Client: The target is the flagellar assembly protein FliT from Burkholderiaceae: MHGFDQLIEHYEEIARVTREMRDAASSENWDDLLTMQEEYSRLVDMLEANDAQAPLDPQQRARKFDLIRRILDDDARIRDRLEPRLARLSALLASGRQARALQGAYGRVAE

The starting nanobody, numbered sequentially along its chain, is: DVQLVESGGGLVQPGGSLRLSCAASESPLHDRYLAWYRQGPGEQRELVAVIGQYKHWTYADSVKGRFTISRDNAKNMVYLLMSNLRPEDTAVYYCNRSHISPWGQGTQVTVSS

A model of the two together, with the target as the first chain:
Amino acid sequence: MHGFDQLIEHYEEIARVTREMRDAASSENWDDLLTMQEEYSRLVDMLEANDAQAPLDPQQRARKFDLIRRILDDDARIRDRLEPRLARLSALLASGRQARALQGAYGRVAE
Amino acid sequence: DVQLVESGGGLVQPGGSLRLSCAASESPLHDRYLAWYRQGPGEQRELVAVIGQYKHWTYADSVKGRFTISRDNAKNMVYLLMSNLRPEDTAVYYCNRSHISPWGQGTQVTVSS
């Protein structure tokens, strides 16, 4: 019970940040996206520590999987917005750190 | 545009093992998330396992301890290793990034004696 509530709050936080990242990508606000990526990565790392909780009943399982579905859907939309622009954005960013962060978060440009 | 191709299905006896593979046709798979889903006869498609950048996220309770999702970024592949298969694991298995992304044809797994 307590462990499930904590797990759900964690997934809800990831879902919120992922939605904000999707909105930033839609608005082409790439600086905000990169800032949010750091928070997102921290939350996901913490999730891996917590996902080994007790078995879930059917209602709890449905809630968890609904949140996961939302996160996956928003992540796919972020990637669809970024992928065609990734090489151009990496070239325009003056900082190699920003370019590496973008590439690390969303994948490698082939070649 | 990423096209995902599932393979590795087949007919297997209960208790057997199979490894399913998910390959991208044009771009890397190793970014963030990939998930395996399955759809049994007359059933809705259900989430089976999710892998993030380098580590699994979760498994359906029905497959925990029996299935393992993994990725090989050098080969641009994601796998689902299925062990101790049961008749209720019979389904078409799909890999996908999300529910809103286009679905592939899937790969059939049939567990029957």

Consultant: Every structure and binding effect here is a computed prediction, not a measurement.

Client: Would a mutant with P to E at position 28 and W to N at position 57 be a stronger or weaker binder?

Consultant: Weaker, the predictions suggest. In CDR2, W57 packs against the target's Y11, V44, L47 and I71, whereas N57 finds no lasting contact and the nanobody shifts. Losing a large ring from that hydrophobic patch is the likelier cause, since CDR1 position 28 only grazes the target either way.

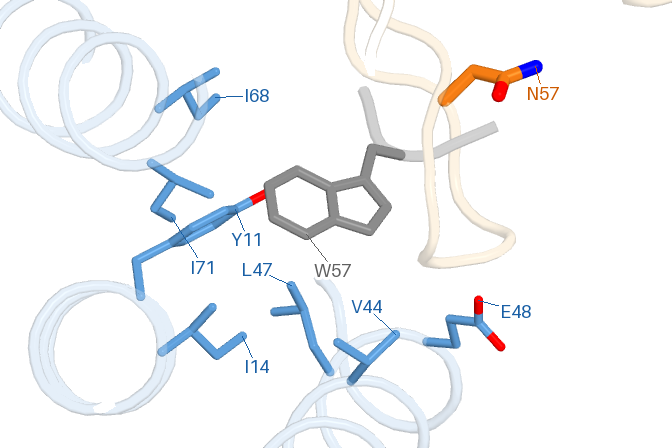
W to N at position 57 near target Y11, V44, L47 and I71, with the old side chain gray, the new one orange and target residues blue. Only one of the repeated predictions is pictured each time, with dashes for its possible hydrogen bonds; the text follows the consensus of the predictions, so the two can differ.

Client: What is your verdict on Y to D at position 33 with Y to N at position 54?

Consultant: Very unfavourable; predicted binding drops sharply. In CDR1, Y33 hydrogen-bonds to target Y40 and packs against Y40, L72 and D75, while Y54 in CDR2 just brushes target E48. The mutant has no reliable docking position, so neither mutation can be singled out.

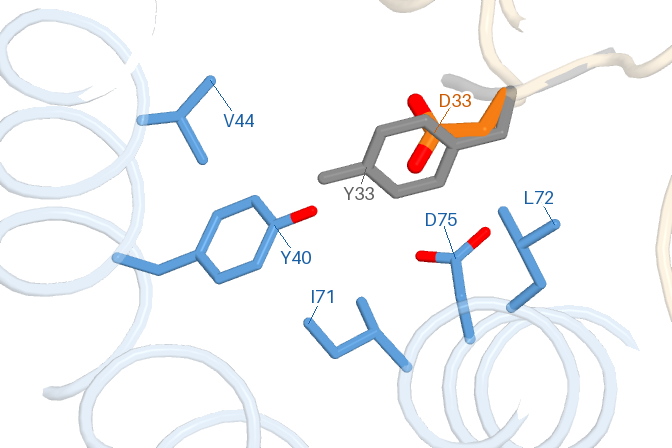
Y to D at position 33, overlaid on the parent's pose, near target Y40, L72 and D75.

Client: True or false: D to F at position 31 with R to I at position 32 binds less tightly than the parent sequence.

Consultant: False; it is predicted to bind more tightly, and becomes the parent sequence. In CDR1, F31 loses the aspartate's faint contacts with target R79, G107 and R108. I32 only skims R79, giving up the arginine's hydrogen bond to target Y40 and salt bridge with D75. Those bonds appear dispensable, but the contacts don't explain the gain.

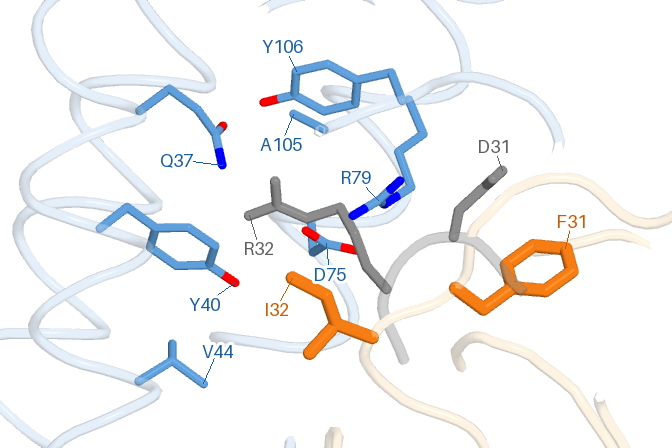
D to F at position 31 and R to I at position 32, near target Y40, D75 and R79.

Client: Should P to D at position 28 with G to Y at position 52 be considered a downgrade?

Consultant: Yes, a predicted downgrade. D28, like the proline, hardly reaches target R108, and Y52 in CDR2 loses the glycine's slight contact with target E48. The nanobody shifts, bringing its D1 near the target's D80, where repulsion may contribute.

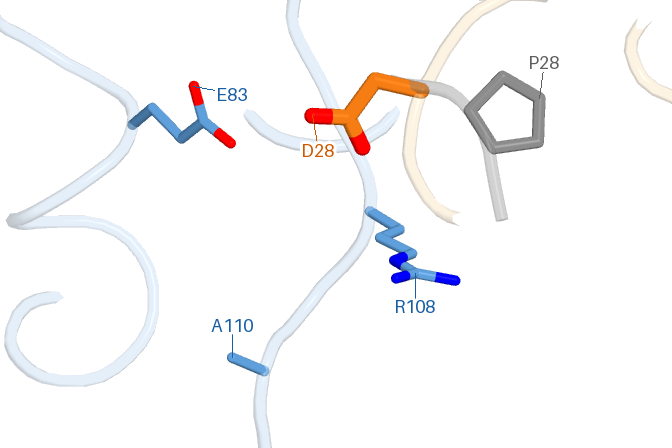
P to D at position 28, near target E83, R108 and A110.

Client: Would S to P at position 27 with R to K at position 97 make a stronger or weaker candidate?

Consultant: Weaker, by prediction. Position 27 has no stable contact either way. In CDR3, K97 keeps the salt bridge with target D80 but loses the arginine's packing on A76. Charge alone may not suffice there, though the proline could also be distorting CDR1.

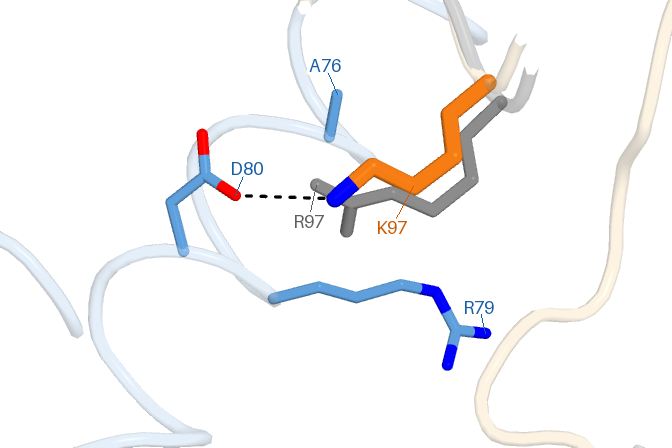
R to K at position 97, near target A76, R79 and D80.

Client: How do you rate W to E at position 57 with I to H at position 100?

Consultant: Strongly unfavourable; modelled binding falls a long way, and no dependable pose emerges. W57 covers target V44, L47, I68 and I71, and I100 in CDR3 lies against target D73, A76 and R77. Both replacements are more polar and probably suit that packing poorly.

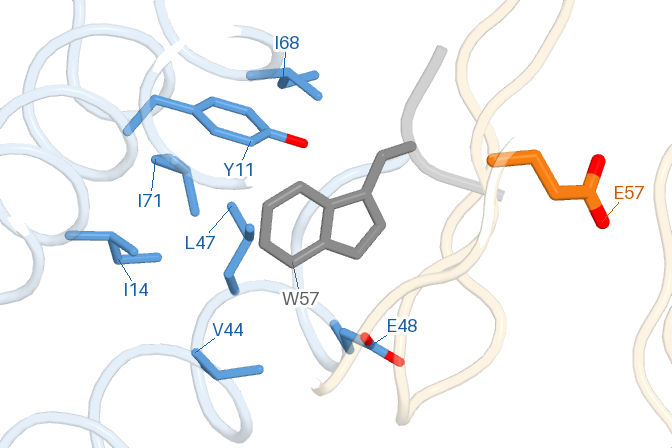
W to E at position 57, overlaid on the parent's pose, near target V44, L47, I68 and I71.

Client: True or false: Y to F at position 33 with K to N at position 55 loosens binding.

Consultant: True, in the predictions. F33 keeps the ring's packing and adds target V44, but lacks the hydroxyl that bonds to target Y40. In CDR2, N55 trades the lysine's packing on target E48 for a backbone hydrogen bond. Either the missing hydroxyl or the missing positive charge could be responsible.

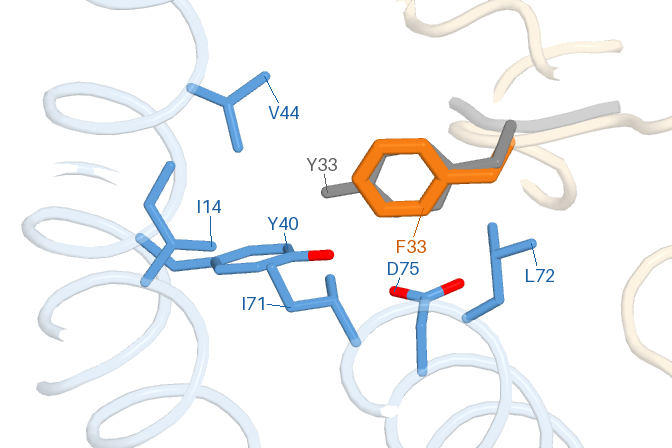
Y to F at position 33, near target Y40, V44, L72 and D75.

Client: Is I to V at position 32 with Y to E at position 33 a step down?

Consultant: No, essentially a lateral move in predicted binding, and the parent sequence stays. V32 grazes target R79 as the isoleucine does. E33 keeps the hydrogen bond to target Y40, but stops packing on L72 and puts a negative charge beside D75. The pose shifts and binder K55 gains a salt bridge with target E48, which may compensate. Position 33 apparently can do without a ring.

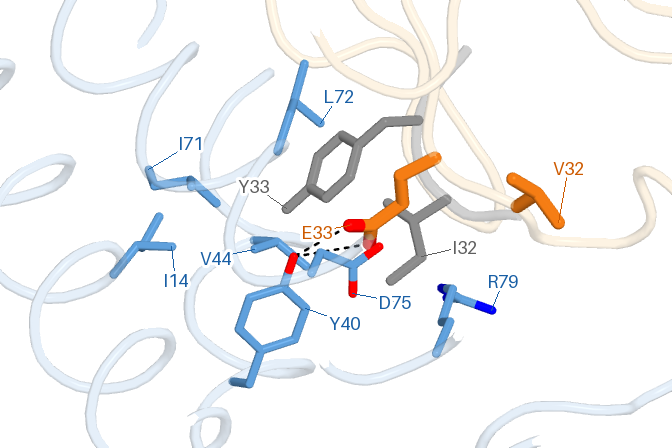
I to V at position 32 and Y to E at position 33, near target Y40, L72, D75 and R79.

Client: Is H to R at position 30 with Y to N at position 33 stronger or weaker?

Consultant: Stronger, the modelling says, so this becomes the parent sequence. R30 in CDR1 loses the histidine's packing on target V109. N33 keeps the Y40 hydrogen bond and L72 contact, and now also hydrogen-bonds to target D75. The backbone of binder F31 bonds to target R79 too. A neutral amide plausibly suits a site between a hydroxyl and an acid, though the gain belongs to the two mutations together.

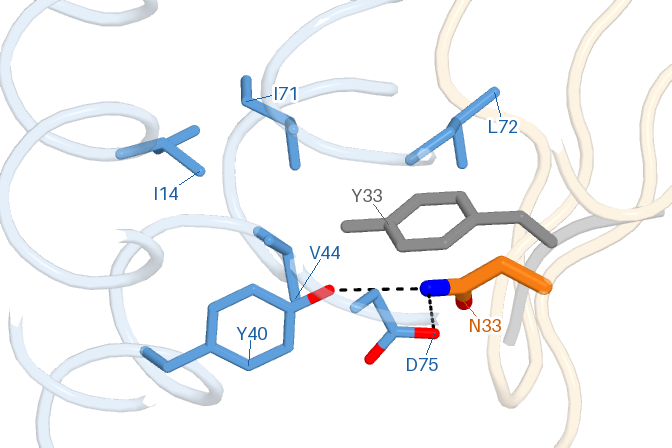
Y to N at position 33, near target Y40, L72 and D75.

Client: What verdict do you give E to K at position 26 with I to F at position 32?

Consultant: Neutral; predicted binding is flat, and neither mutation is kept. Position 26 in CDR1 makes no lasting contact with either charge. F32 rests on target R79, which the isoleucine only brushes, but this brings no evident benefit.

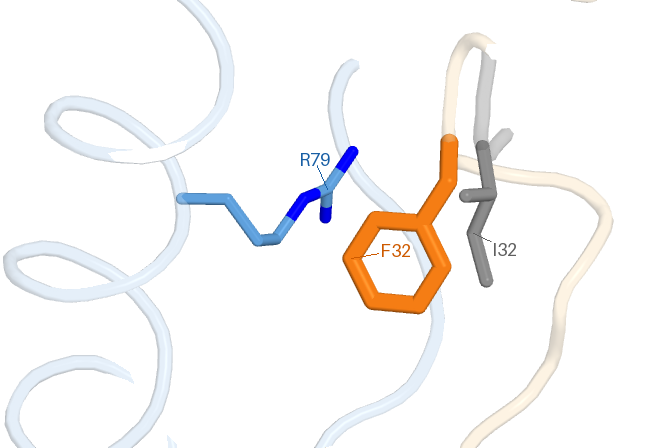
I to F at position 32, near target R79.

Client: True or false: L to G at position 29 with S to L at position 98 weakens binding.

Consultant: True, and the predicted loss is large. In CDR3, S98 fits against target L72 and D73. The bulkier L98 instead meets target I68, I71 and L72, and the nanobody shifts, with its K55 and H56 losing target E48. The site may need a small residue. Position 29 has no steady contact either way, but glycine could loosen CDR1.

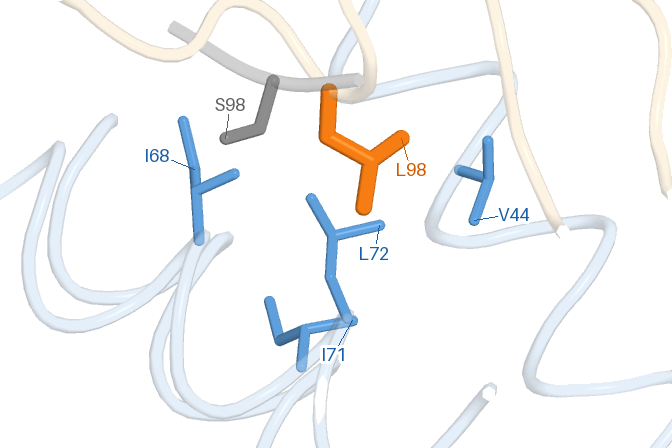
S to L at position 98, with the old binder overlaid on the new pose, near target I68, I71 and L72.

Client: Would you call T to I at position 58 with I to R at position 100 a downgrade?

Consultant: Yes, a steep one in the predictions. In CDR2, T58 hydrogen-bonds to the target's D51 and K64. I58 packs on target K64, F65 and I68 but has no hydroxyl for those bonds. R100 gains a salt bridge with target D73, yet loses packing on A76 and R77 and brings its charge near R77. Both mutations plausibly cost more than they add.

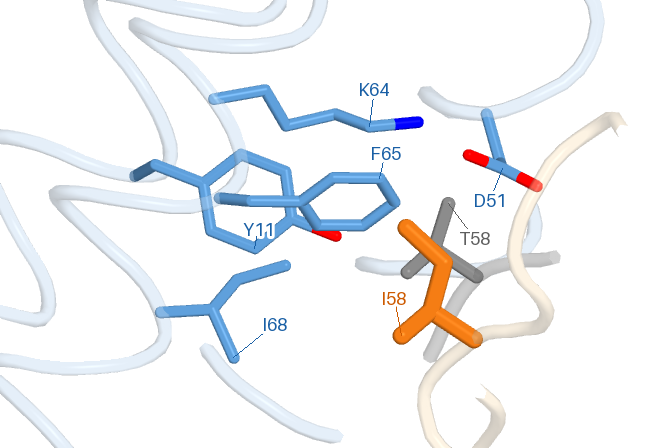
T to I at position 58, near target D51, K64, F65 and I68.

Client: Does P to I at position 28 with T to D at position 58 give a stronger or weaker mutant?

Consultant: Weaker, as modelled. I28 loses only a faint touch on target R108. D58 forms a salt bridge with target K64 but sits near the like-charged D51, and binder Y59 loses its backbone bond to that residue. A neutral hydroxyl probably serves this oppositely charged pair better than an acid does.

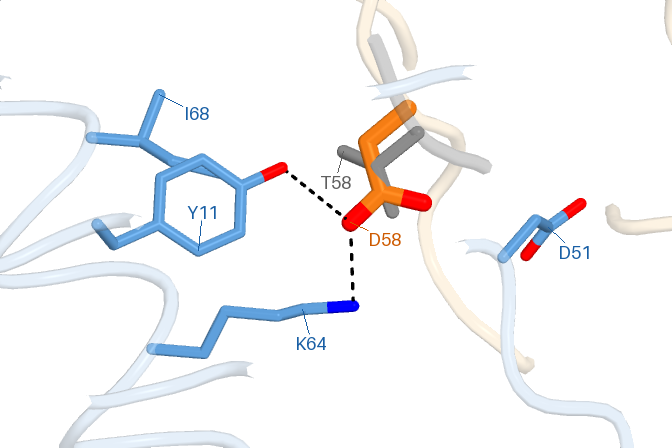
T to D at position 58, near target D51 and K64.

Client: What is the verdict on W to Y at position 57 with S to K at position 98?

Consultant: Very unfavourable; expected binding plunges, with no convincing placement on the target. Tyrosine offers less surface than W57 spreads over target V44, L47, I71 and L72, and lysine may crowd the space S98 occupies by L72 and D73. Either could be the cause.

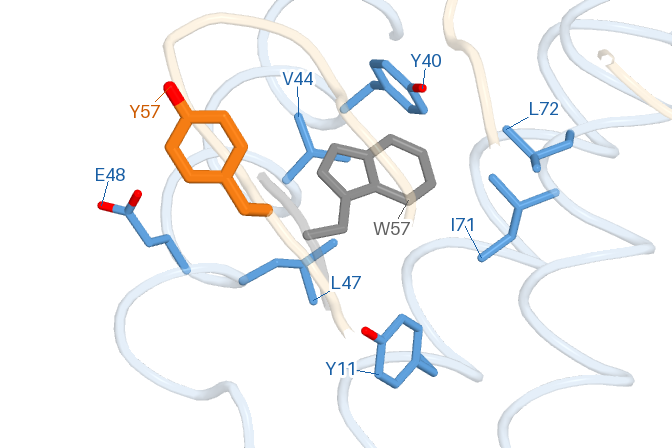
W to Y at position 57, overlaid on the parent's pose, near target V44, L47, I71 and L72.

Client: True or false: P to I at position 28 with W to T at position 57 binds less tightly.

Consultant: True, far less tightly by prediction, and the pose is uncertain. P28 is peripheral, and the earlier mutant with I28 still docks. That points toward T57, which is probably too small to cover the tryptophan's hydrophobic patch.

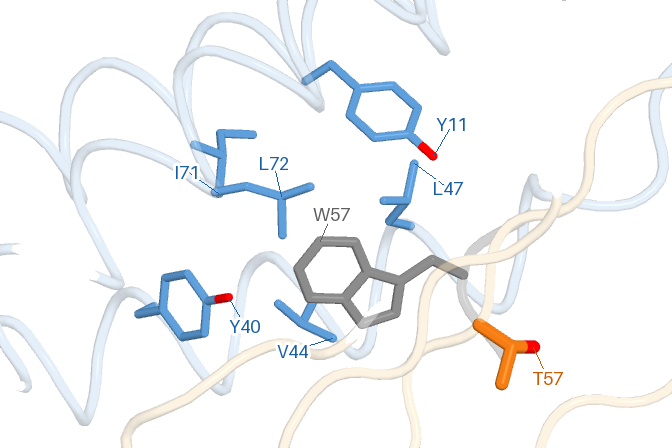
W to T at position 57, near target V44, L47, I71 and L72.

Client: Should L to W at position 29 with N to I at position 33 count as a downgrade?

Consultant: Yes, a computed downgrade. Unlike the leucine, W29 reaches the target, packing on R79, L82 and E83 and making a backbone hydrogen bond with R79. But I33 only rests on target D75, without the asparagine's bonds to Y40 and D75 or its contact with L72. Those losses may outweigh the new contacts at the edge.

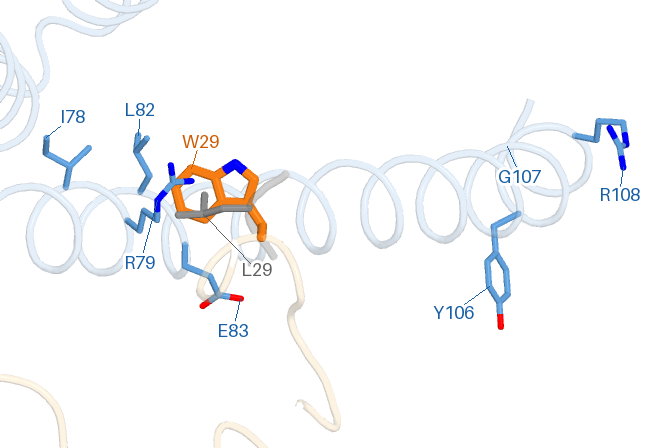
L to W at position 29, near target R79, L82 and E83.

Client: Which design is best overall?

Consultant: The one carrying H to R at position 30, D to F at position 31, R to I at position 32 and Y to N at position 33. It is predicted to bind far better than the start, with a confidently modelled interface: DVQLVESGGGLVQPGGSLRLSCAASESPLRFINLAWYRQGPGEQRELVAVIGQYKHWTYADSVKGRFTISRDNAKNMVYLLMSNLRPEDTAVYYCNRSHISPWGQGTQVTVSS

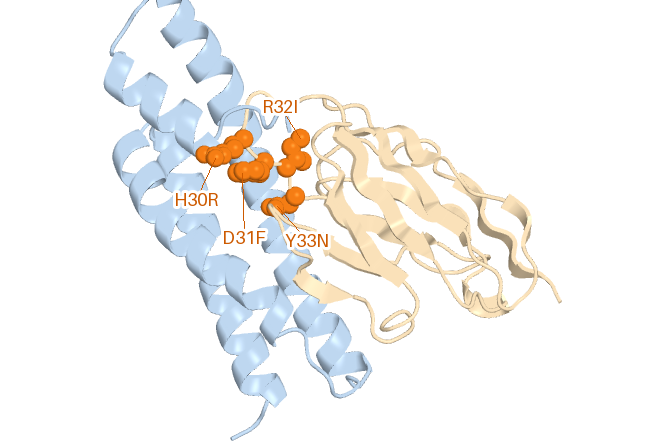
The final complex, with the target pale blue, the binder pale orange and side chains that differ from the start as orange spheres.

Client: What does this target want from a binder?

Consultant: Mutations come in pairs here, so these are inferences. The predictions favour tryptophan at binder position 57, against the target's V44, L47, I71 and L72, with framework L47 covering target F65 and I68. Around that core they favour neutral hydrogen-bonding side chains: N33 for target Y40 and D75, and T58 for target D51 and K64. Binder K55 and H56 hold target E48.

In CDR3 they favour arginine at 97 for target D80 and A76, a small residue at 98, H99 against target R69 and D73, and a nonpolar residue at 100. Position 32 appears to accept several hydrophobic residues.

They argue against shrinking W57, enlarging S98, putting a charge at 58 or 100, or removing the hydrogen-bonding groups at 33 and 58, even in exchange for new packing or a salt bridge.